The target is a DUF1934 domain-containing protein from Oscillospiraceae, and the binder is a designed miniprotein.

Target sequence: MQKDVLISITGTVISEEGVPDVIELVTAGRYYRRDGKYYIRYLESEATGFAGVTTTVKVEGERSVTLTRSGPAASRLILEHGKRHLCQYNTGLGQMMVGISGCQIHSDLGELGGELEFHYMLDVNSNLVSRNEVRISVKEANGHAEPDVYSN

Starting binder, the first baseline: MPSMIIRLRRKNADKLIKRAAEVLEEAGEEYGLSEEQAEALYDIVKQALNRGEEDPEFLVELYAALREENPEMSEDEAAEITVALIRRVRR

Backbone model:
């Protein structure tokens, strides 16, 4: 059964020194469980660079998280604990092969939502670009989520 | 306009943009970029930092711009410079 939810996402680029880079997103979306896996789905926007793109986050326990973007700039990022995956990342303006190495995945997701946190390293040709922390909070919508692809 | 996003915020965007200006000014001498080339790359970085673009998206766009501005630059060289620039913006 799919539920309307409020999704809070915080992405942090970990810095040894200097200025932290933290992106916070709150959006309406959908949440469901299928075959023991949890799915978090929301529509992106021009503000995130993905206008017209639907993002689905599939969570398989604490072993892997798969982020799939569908639409004009389709991509698939696989974050698997202890493994590096090569991904061809597309933006519409260019494309590049990147390495995604999953570190820690902590999931407290349940039937009514919950918390997901995962860490990964991003590299290009094995040259480290960044270490990233992502925290996702899912809560049942309480009048905040509107099914709205054509209003306003 | 449909309103699926309730809030989007990038902390320290202004500080990161100021740092990027410093990095790209220095990059002209270090990587052999003209003032015009460095300015074009800065515009890309500034736009990305003013949006909610994550590193893979930001990385790919900077890489593409660098190669467009320097068509004789190899893929490996452009990737190396891109990584170096992004890391310096955050230091």
């Amino acid at each position: 059964m799919q539920k309307d939810v409020l999704i809070s996402i915080t992405g942090t680029v970990i810095s040894e020194e200097g200025v932290p880079d933290v992106i916070e997103l709150v959006t309406a979306g959908r949440y469901y469980r299928r075959d023991g896996k949890y799915y978090i789905r929301y529509l992106e926007s021009e503000a995130t660079g993905f206008a017209g793109v639907t993002t689905t986050v599939k969570v398989e326990g604490e072993r892997s998280v798969t982020l799939t973007r569908s639409g004009p700039a389709a991509s698939r990022l696989i974050l698997e604990h202890g493994k590096r995956h090569l991904c061809q990342y597309n933006t519409g303006l260019g494309q590049m092969m990147v390495g995604i190495s999953g570190c820690q995945i902590h999931s407290d997701l349940g039937e009514l939502g919950g918390e997901l946190e995962f860490h990964y390293m991003l590299d290009v040709n094995s040259n480290l670009v960044s270490r990233n922390e992502v925290r996702i909070s899912v809560k049942e919508a309480n009048g905040h989520a509107e099914p709205d692809v054509y209003s306003n | 306009m449909p309103s699926m996003i309730i809030r989007l915020r990038r902390k320290n965007a202004d500080k990161l943009i100021k740092r990027a200006a410093e990095v790209l000014e220095e990059a002209g001498e270090e990587y052999g970029l003209s003032e015009e080339q460095a300015e074009a790359l800065y515009d890309i970085v500034k736009q990305a930092l003013n949006r909610g673009e994550e590193d893979p998206e930001f990385l790919v766009e900077l890489y593409a711009a660098l190669r467009e501005e320097n068509p004789e630059m190899s893929e490996d060289e452009a990737a190396e410079i891109t990584v170096a620039l992004i890391r310096r913006v955050r230091r």

All the structures and binding effects described here are computed predictions, and none has been measured in a laboratory.

What happens when four binder positions change together: S to R at position 3 and E to Y at position 53, both in loops, E to D at position 57 in helix 3, and R to Q at position 90 in helix 4? The variant is predicted to bind far more weakly, so the starting design remains the baseline. There, binder E57 lies against the target's F50, Y89 and T91, while binder R90 touches V13 and forms a salt bridge with D21. S3 has no lasting contact and E53 only a marginal one. The model finds no reliable placement for the variant, so its new contacts can't be read. Q90 has no charge to pair with D21, but four mutations arrive at once and none can be blamed alone.

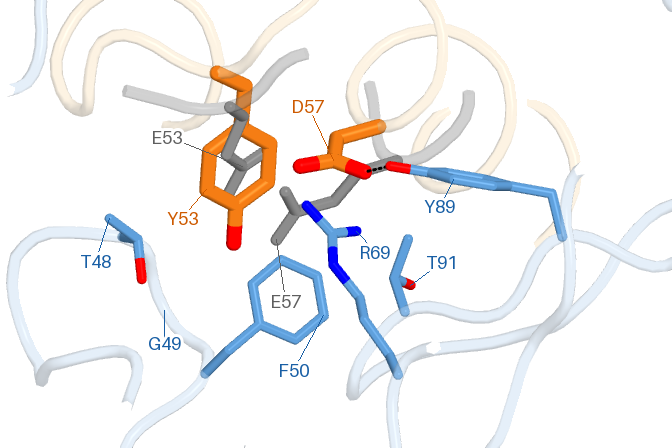
Close-up of E57D and E53Y, with the old side chains in gray, the new ones in orange and target residues, including T48, F50, Y89 and T91, in blue. Dashes in these pictures mark polar contacts in a single prediction; the discussion ignores those that don't recur across predictions.

How much depends on the exact positive side chain in helix 4, if R becomes K at position 87? Predicted affinity is about the same, and the baseline is kept. R87's side chain hydrogen-bonds to the backbone of the target's L128, and K87 does likewise. Both residues are positively charged and can donate hydrogen bonds, which probably explains the tolerance. Binder R90 also picks up a backbone-to-backbone hydrogen bond with V19, with no visible benefit to the prediction.

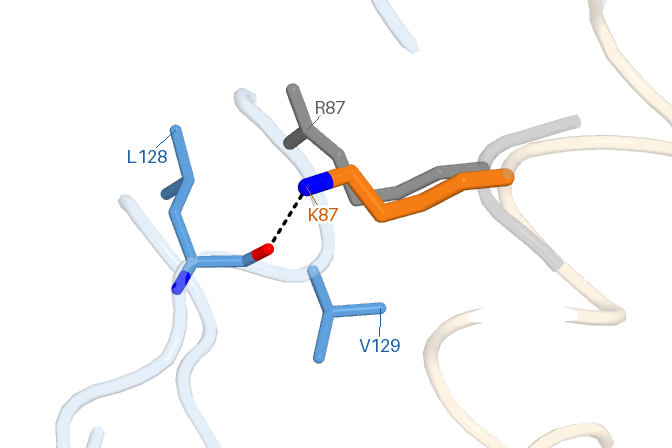
Close-up of R87K beside target residues L128 and V129.

What if the start of helix 3 is remodelled, with R to K at position 51 in the loop before it, D to P at position 55, P to L at position 56, and Y to F at position 63? This variant is predicted to bind more tightly, and it becomes the new baseline. Binder D55 sat near the target's D21, an unfavorable pairing of like charges, though it also touched L122 and hydrogen-bonded to S130. P55 rests against V13 and N132 instead. L56 keeps the contact with Y89 and exchanges L122 for V98, while F63 extends from M96 to T91, G94 and Q95. K51 stays a marginal neighbor of E46 and A47. Removing the acid near D21 may help, but the four mutations are not separated, and V60 gives up several contacts in the same region.

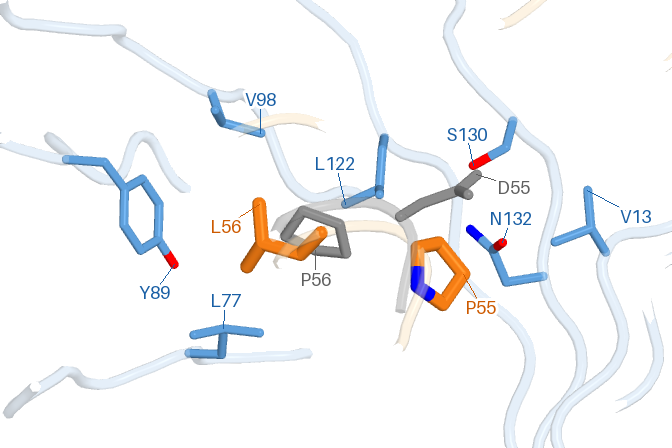
Close-up of D55P and P56L, with target residues V13, Y89, V98, L122, S130 and N132.

Can strand 1 of the binder accept a charge, with L to E at position 8? The mutation is predicted to diminish binding, so the baseline does not change. L8 nestles against the target's L25 and A47. E8 loses both of those contacts and lies close to E24, another acid, although it gains a backbone-to-backbone hydrogen bond with that residue. Putting a negative charge where a nonpolar side chain had been, and next to a like charge, is the likely problem. Nearby, binder R7 also loses its salt bridge with E24, and M4 loses a hydrogen bond to T27.

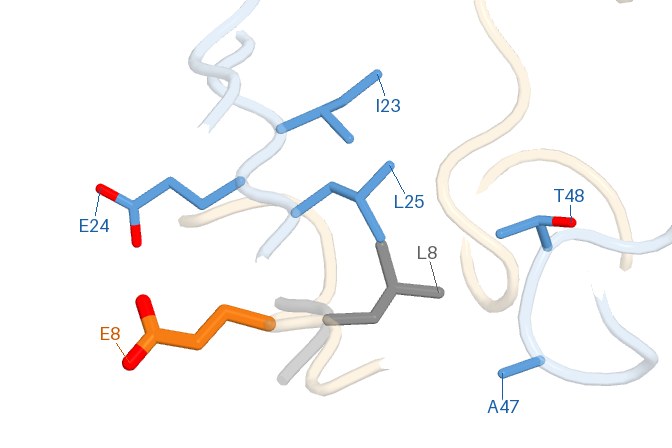
Close-up of L8E, with target residues I23, E24, L25, A47 and T48.

Does the loop before helix 3 need its glycine, or can G become K at position 52? Predicted affinity is essentially unchanged, and the mutation is not carried forward. G52 shares a backbone-to-backbone hydrogen bond with the target's A47. K52 gives that up and lies against I23 instead. Binder L8 gains a contact with T48, while R90 loses its salt bridge with D21. These gains and losses may roughly cancel, so the bond to A47 does not look indispensable.

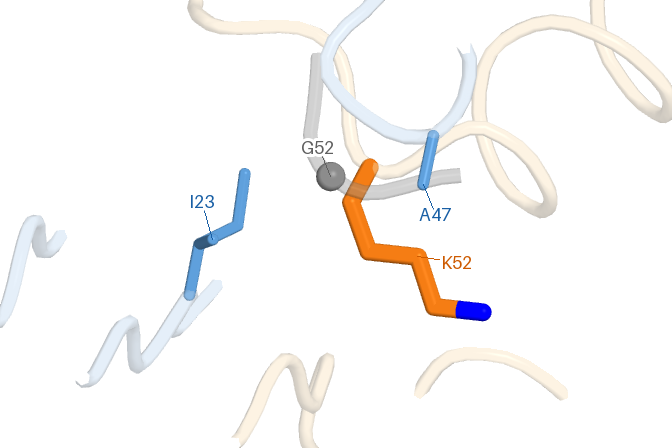
Close-up of G52K, with target residues I23 and A47.

And if the charge in helix 4 is removed altogether, with R to L at position 90? Predicted affinity is higher, and this variant becomes the baseline. R90 touches the target's V13 and forms a salt bridge with D21; L90 keeps the first contact and loses the second. A nonpolar side chain probably suits V13 better than a charged one, and binder R10 still pairs with D21. Elsewhere, L56 reaches L122, V60 reaches M96 and R87 touches L128, while P55, L59 and A64 each lose one contact.

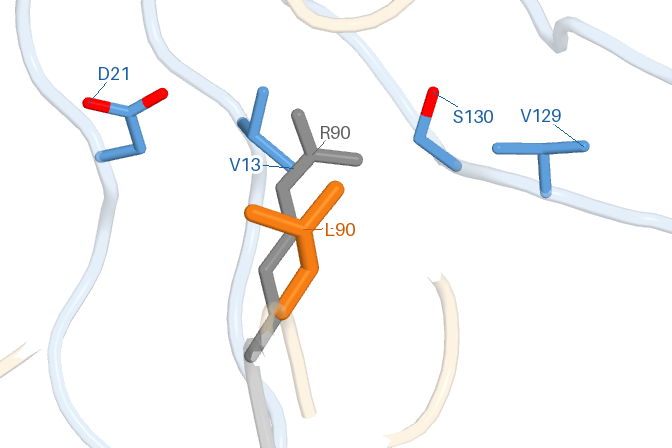
Close-up of R90L, with target residues V13, D21, V129 and S130.

Is the other arginine near D21 equally replaceable, with R to Y at position 10 in strand 1? The variant is predicted to bind far more weakly, and the baseline stands. R10 forms a salt bridge with the target's D21 and rests against I23. Y10 still touches both residues and adds V13, but it has no positive charge to offer D21, and that is the likeliest reason for the drop. Binder N12 gains hydrogen bonds to D21, yet they don't rescue the prediction. Farther along, I5 loses L25, I6 loses its side-chain contact with V26, and R7 loses a backbone hydrogen bond to V26.

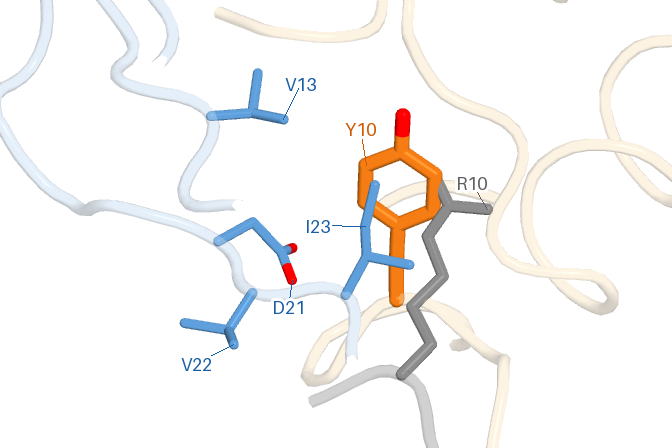
Close-up of R10Y, with target residues V13, D21, V22 and I23.

What does the same tyrosine do in company, with L to F at position 8, R to I at position 9 and R to Y at position 10, all in strand 1, plus R to K at position 67 in helix 3? Predicted affinity is far lower, and the baseline is retained. In it, L8 touches the target's L25 and A47, R9 makes a backbone-to-backbone hydrogen bond with E24, R10 pairs with D21, and R67's side chain hydrogen-bonds to the backbone of L93. The model can't place this variant dependably. Since R10Y is damaging by itself, it may account for much of the loss, which leaves the other three mutations unjudged.

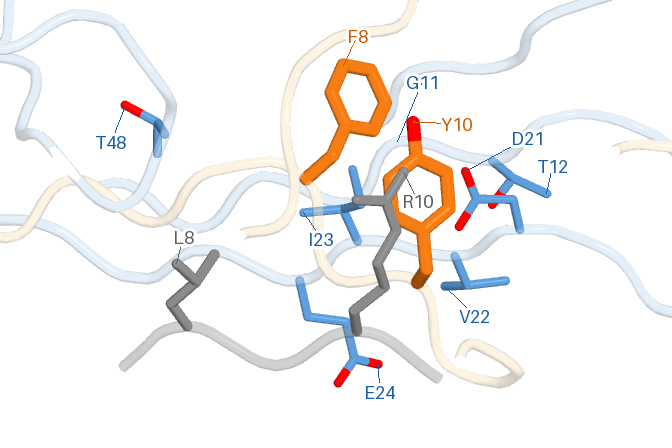
Close-up of L8F and R10Y, with the variant laid onto the earlier design's pose and target residues D21, V22, I23, E24 and T48 drawn.

Can the start of helix 3 be altered again, with R to Q at position 9, E to G at position 54, P to D at position 55 and L to V at position 56? This set is predicted to diminish binding, and none of it is kept. Q9 retains the backbone hydrogen bond with the target's E24, and residue 54 is only a marginal neighbor of I23 either way. D55 still touches V13 and adds hydrogen bonds to S130 and N132. V56, however, loses V98 while keeping Y89 and L122. The shorter valine may fill this nonpolar site less well, but the mutations are not tested apart. Binder V60 also loses M96.

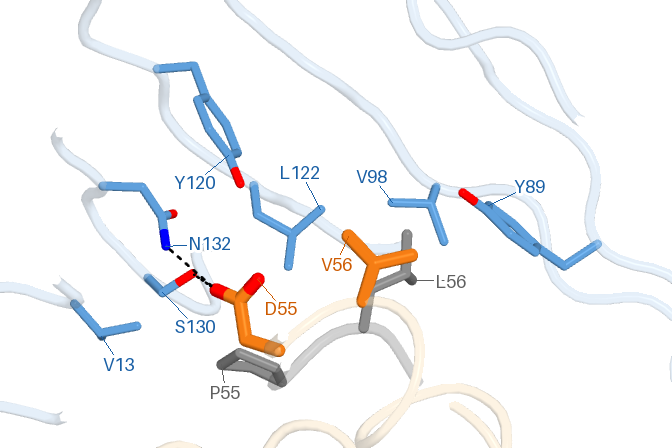
Close-up of P55D and L56V, with target residues V13, Y89, V98, L122, S130 and N132.

How does the interface respond to I to L at position 5, R to N at position 7, G to P at position 52 and L to Y at position 59? The variant is predicted to bind far more weakly, and the baseline holds. I5 lies against the target's L25 and S45, R7 has backbone hydrogen bonding and contact with V26, G52 bonds to A47, and L59 sits against M96, V124 and V129. No trustworthy placement emerges for the variant. Tyrosine would bring a bulkier side chain with a polar hydroxyl to the nonpolar surroundings of L59, a possible source of trouble, but the combination hides which mutation matters.

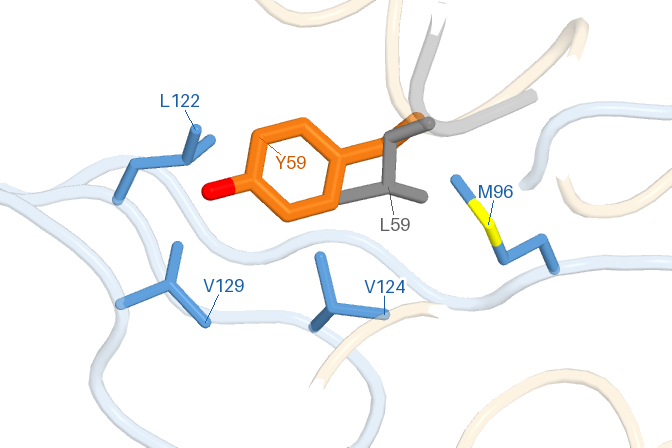
Close-up of L59Y, with target residues M96, L122, V124 and V129.

Is lysine special at the end of strand 1, or will K to R at position 11 do? Predicted affinity is nearly identical, and the baseline keeps its lysine. K11 forms a backbone-to-backbone hydrogen bond with the target's V22, touches that residue, and makes a salt bridge with E24. R11 does all three. Retaining the positive charge beside E24 is the simplest explanation.

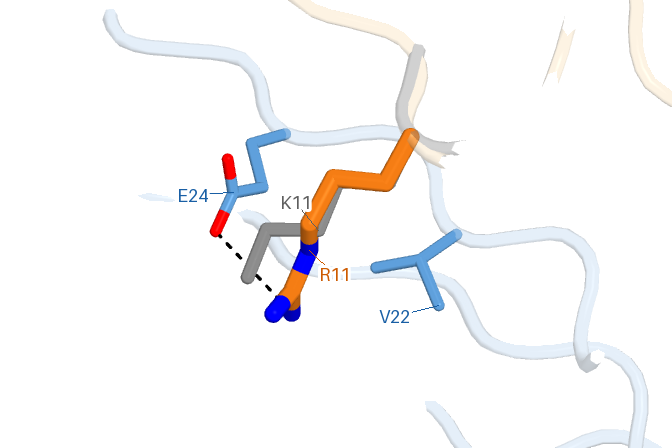
Close-up of K11R, with target residues V22 and E24.

What follows from L to P at position 8, R to Y at position 10, L to F at position 59 and F to W at position 63? Binding is predicted to be far weaker, so the baseline remains in place. There, L8 contacts the target's L25 and A47, R10 pairs with D21, L59 lies against M96, V124 and V129, and F63 covers G94, Q95 and M96. The variant has no dependable modelled position. R10Y, harmful when made alone, is again a likely contributor, while the effects of the two larger aromatics and the proline can't be separated.

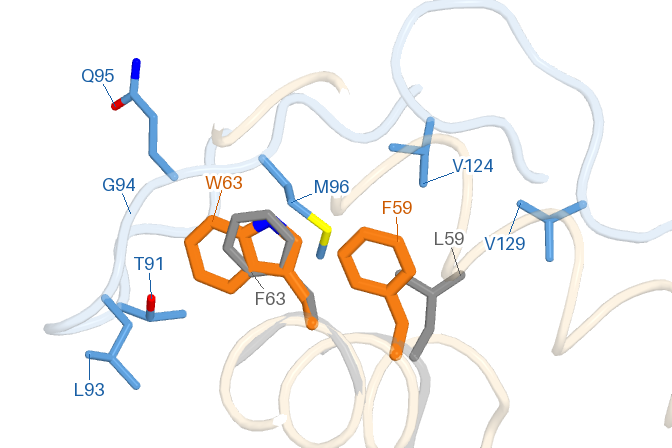
Close-up of F63W and L59F, with the variant laid onto the earlier design's pose and target residues T91, G94, Q95, M96, V124 and V129 drawn.

Could four positions spread along the chain change at once: M to Y at position 1, I to Q at position 5, N to L at position 12 and P to F at position 55? Predicted affinity is far lower, and the baseline is unaltered. M1 has no stable contact to lose. I5 touches the target's L25 and S45, N12 rests against V19 and its side chain hydrogen-bonds to the backbone of P20, and P55 lies against V13. The model does not settle on a pose. Leucine can't replace the side-chain hydrogen bond of N12, and glutamine is a polar substitute beside L25; either might contribute, but neither is isolated.

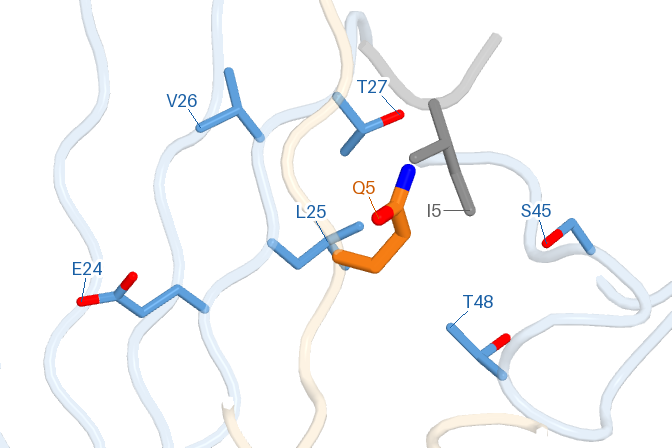
Close-up of I5Q, with the variant laid onto the earlier design's pose and target residues E24, L25, V26, T27, S45 and T48 drawn.

Would more nonpolar surface help, with N to W at position 12, K to F at position 15, E to L at position 57 and R to L at position 67? The variant is predicted to bind far more weakly and is set aside. In the baseline, N12 and K15 both touch the target's V19, E57 touches F50, and the side chains of N12 and R67 hydrogen-bond to the backbones of P20 and L93. No credible pose is found for the variant. Leucine at 67 can't make the hydrogen bond to L93, which may be part of the cost, though the four mutations remain entangled.

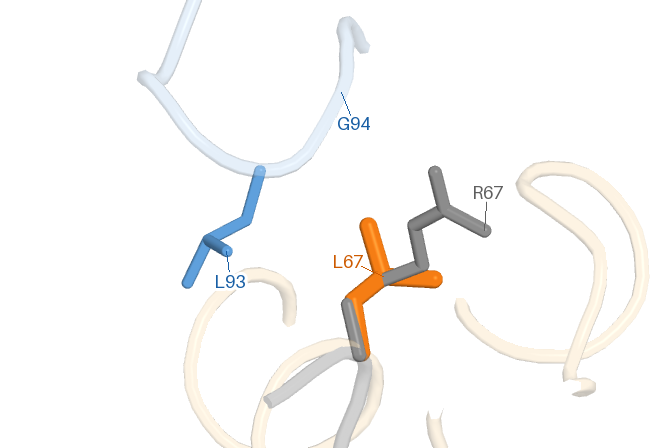
Close-up of R67L, with the variant laid onto the earlier design's pose and target residues L93 and G94 drawn.

What if the helices are changed at L to I at position 16, V to F at position 60, F to Q at position 63 and R to Y at position 67? Predicted affinity falls far below the baseline, which stays as it is. This time the contacts are readable. I16 keeps the target's D21 but loses V19. F60 exchanges Y89 for T91 and G94 while holding M96. Q63 retains only a faint contact with M96, where F63 had also covered G94 and Q95, and Y67 loses the hydrogen bond to L93 altogether. Replacing an aromatic side chain with a polar one at 63 may hurt, but the set doesn't show how much each mutation costs.

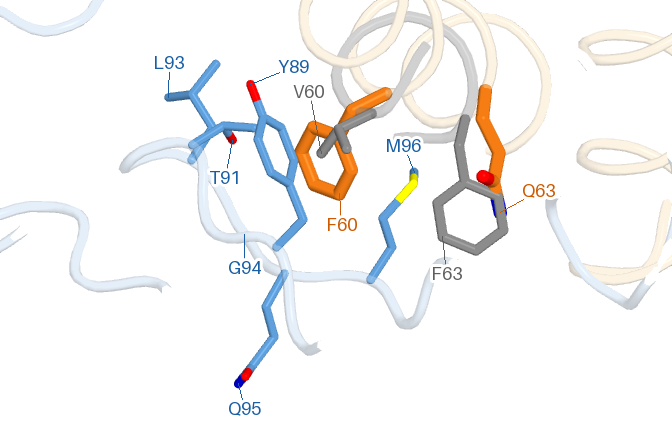
Close-up of V60F and F63Q, with target residues Y89, T91, L93, G94, Q95 and M96.

Does the chain's final residue matter, with R to K at position 91? Predicted affinity barely moves, and R91 is retained. Its backbone hydrogen-bonds to the target's S15, E17 and G18. K91 keeps those bonds, adds one to E16, and gains a salt bridge with E17. The positive charge is the same in both residues; why the extra contacts bring no predicted gain is not clear from the model.

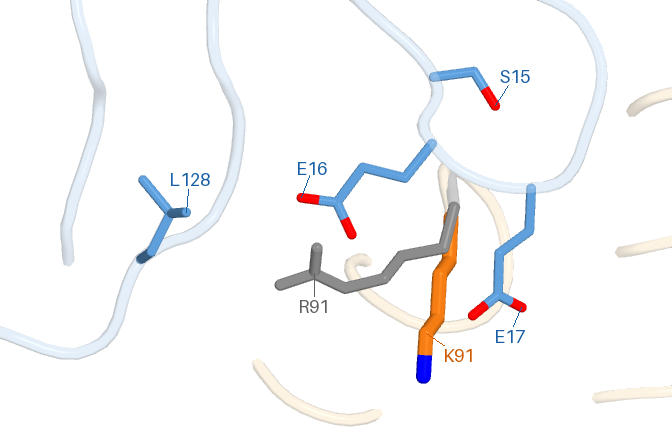
Close-up of R91K, with target residues S15, E16, E17 and L128.

Finally, how does the design take S to L at position 3, I to Y at position 6, K to V at position 15 and E to Y at position 57? Predicted affinity is about level with the baseline, so the mutations are not adopted. L3 loses a marginal contact with the target's L43. Y6 loses the backbone pairing with V26 and lies against T27 and A28 instead. V15 still touches V19, and Y57 keeps F50 while adding contact and a hydrogen bond with R69. Gains at 57 may offset losses at 6, but the set can't confirm it.

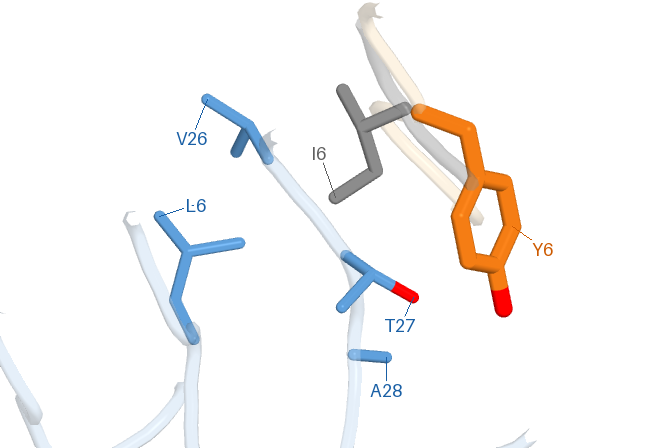
Close-up of I6Y, with target residues V26, T27 and A28.

The best design is therefore the baseline that carries R51K, D55P, P56L, Y63F and R90L, and it is predicted to bind far more tightly than the starting design: MPSMIIRLRRKNADKLIKRAAEVLEEAGEEYGLSEEQAEALYDIVKQALNKGEEPLEFLVELFAALREENPEMSEDEAAEITVALIRRVLR

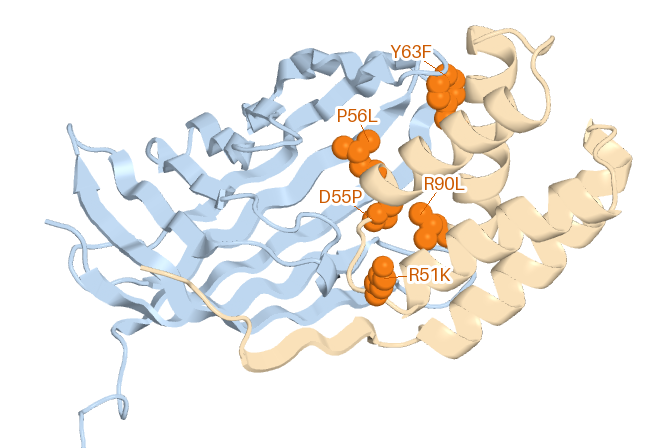
The whole final complex, with the target in pale blue, the binder in pale orange and the side chains that differ from the start shown as orange spheres.

What, then, does this target want from a binder? The predictions favor a strand, binder residues 6 to 11, that pairs through its backbone with the target's V22, E24 and V26. Within it, position 8 wants a nonpolar side chain against L25 and A47, and an acid there is predicted to be costly. Position 10 wants a positive charge for D21, the clearest single requirement seen, and position 11 accepts either lysine or arginine near E24.

Helix 3 supplies a largely nonpolar face: L56, L59, V60 and F63 meet Y89, V98, M96, L122, V124 and V129, along with G94 and Q95. Changes in size or polarity here appear only in weaker combinations, apart from the set that introduced L56 and F63, so the preference is reasonable but not proven residue by residue. Proline at 55 belongs to that same favorable set, and the case against an acid there is suggestive only.

In helix 4, leucine at 90 is favored against V13, while position 87 needs a side chain that can hydrogen-bond to L128's backbone, as both arginine and lysine do. N12 and R67 make similar bonds to P20 and L93; keeping them is prudent, though neither has been tested alone. Positions 52 and 91 tolerate the single changes tried, and 15 and 57 tolerate valine and tyrosine within one neutral set. Above all, the predictions advise against giving up the positive charge at 10 or placing an acid at 8.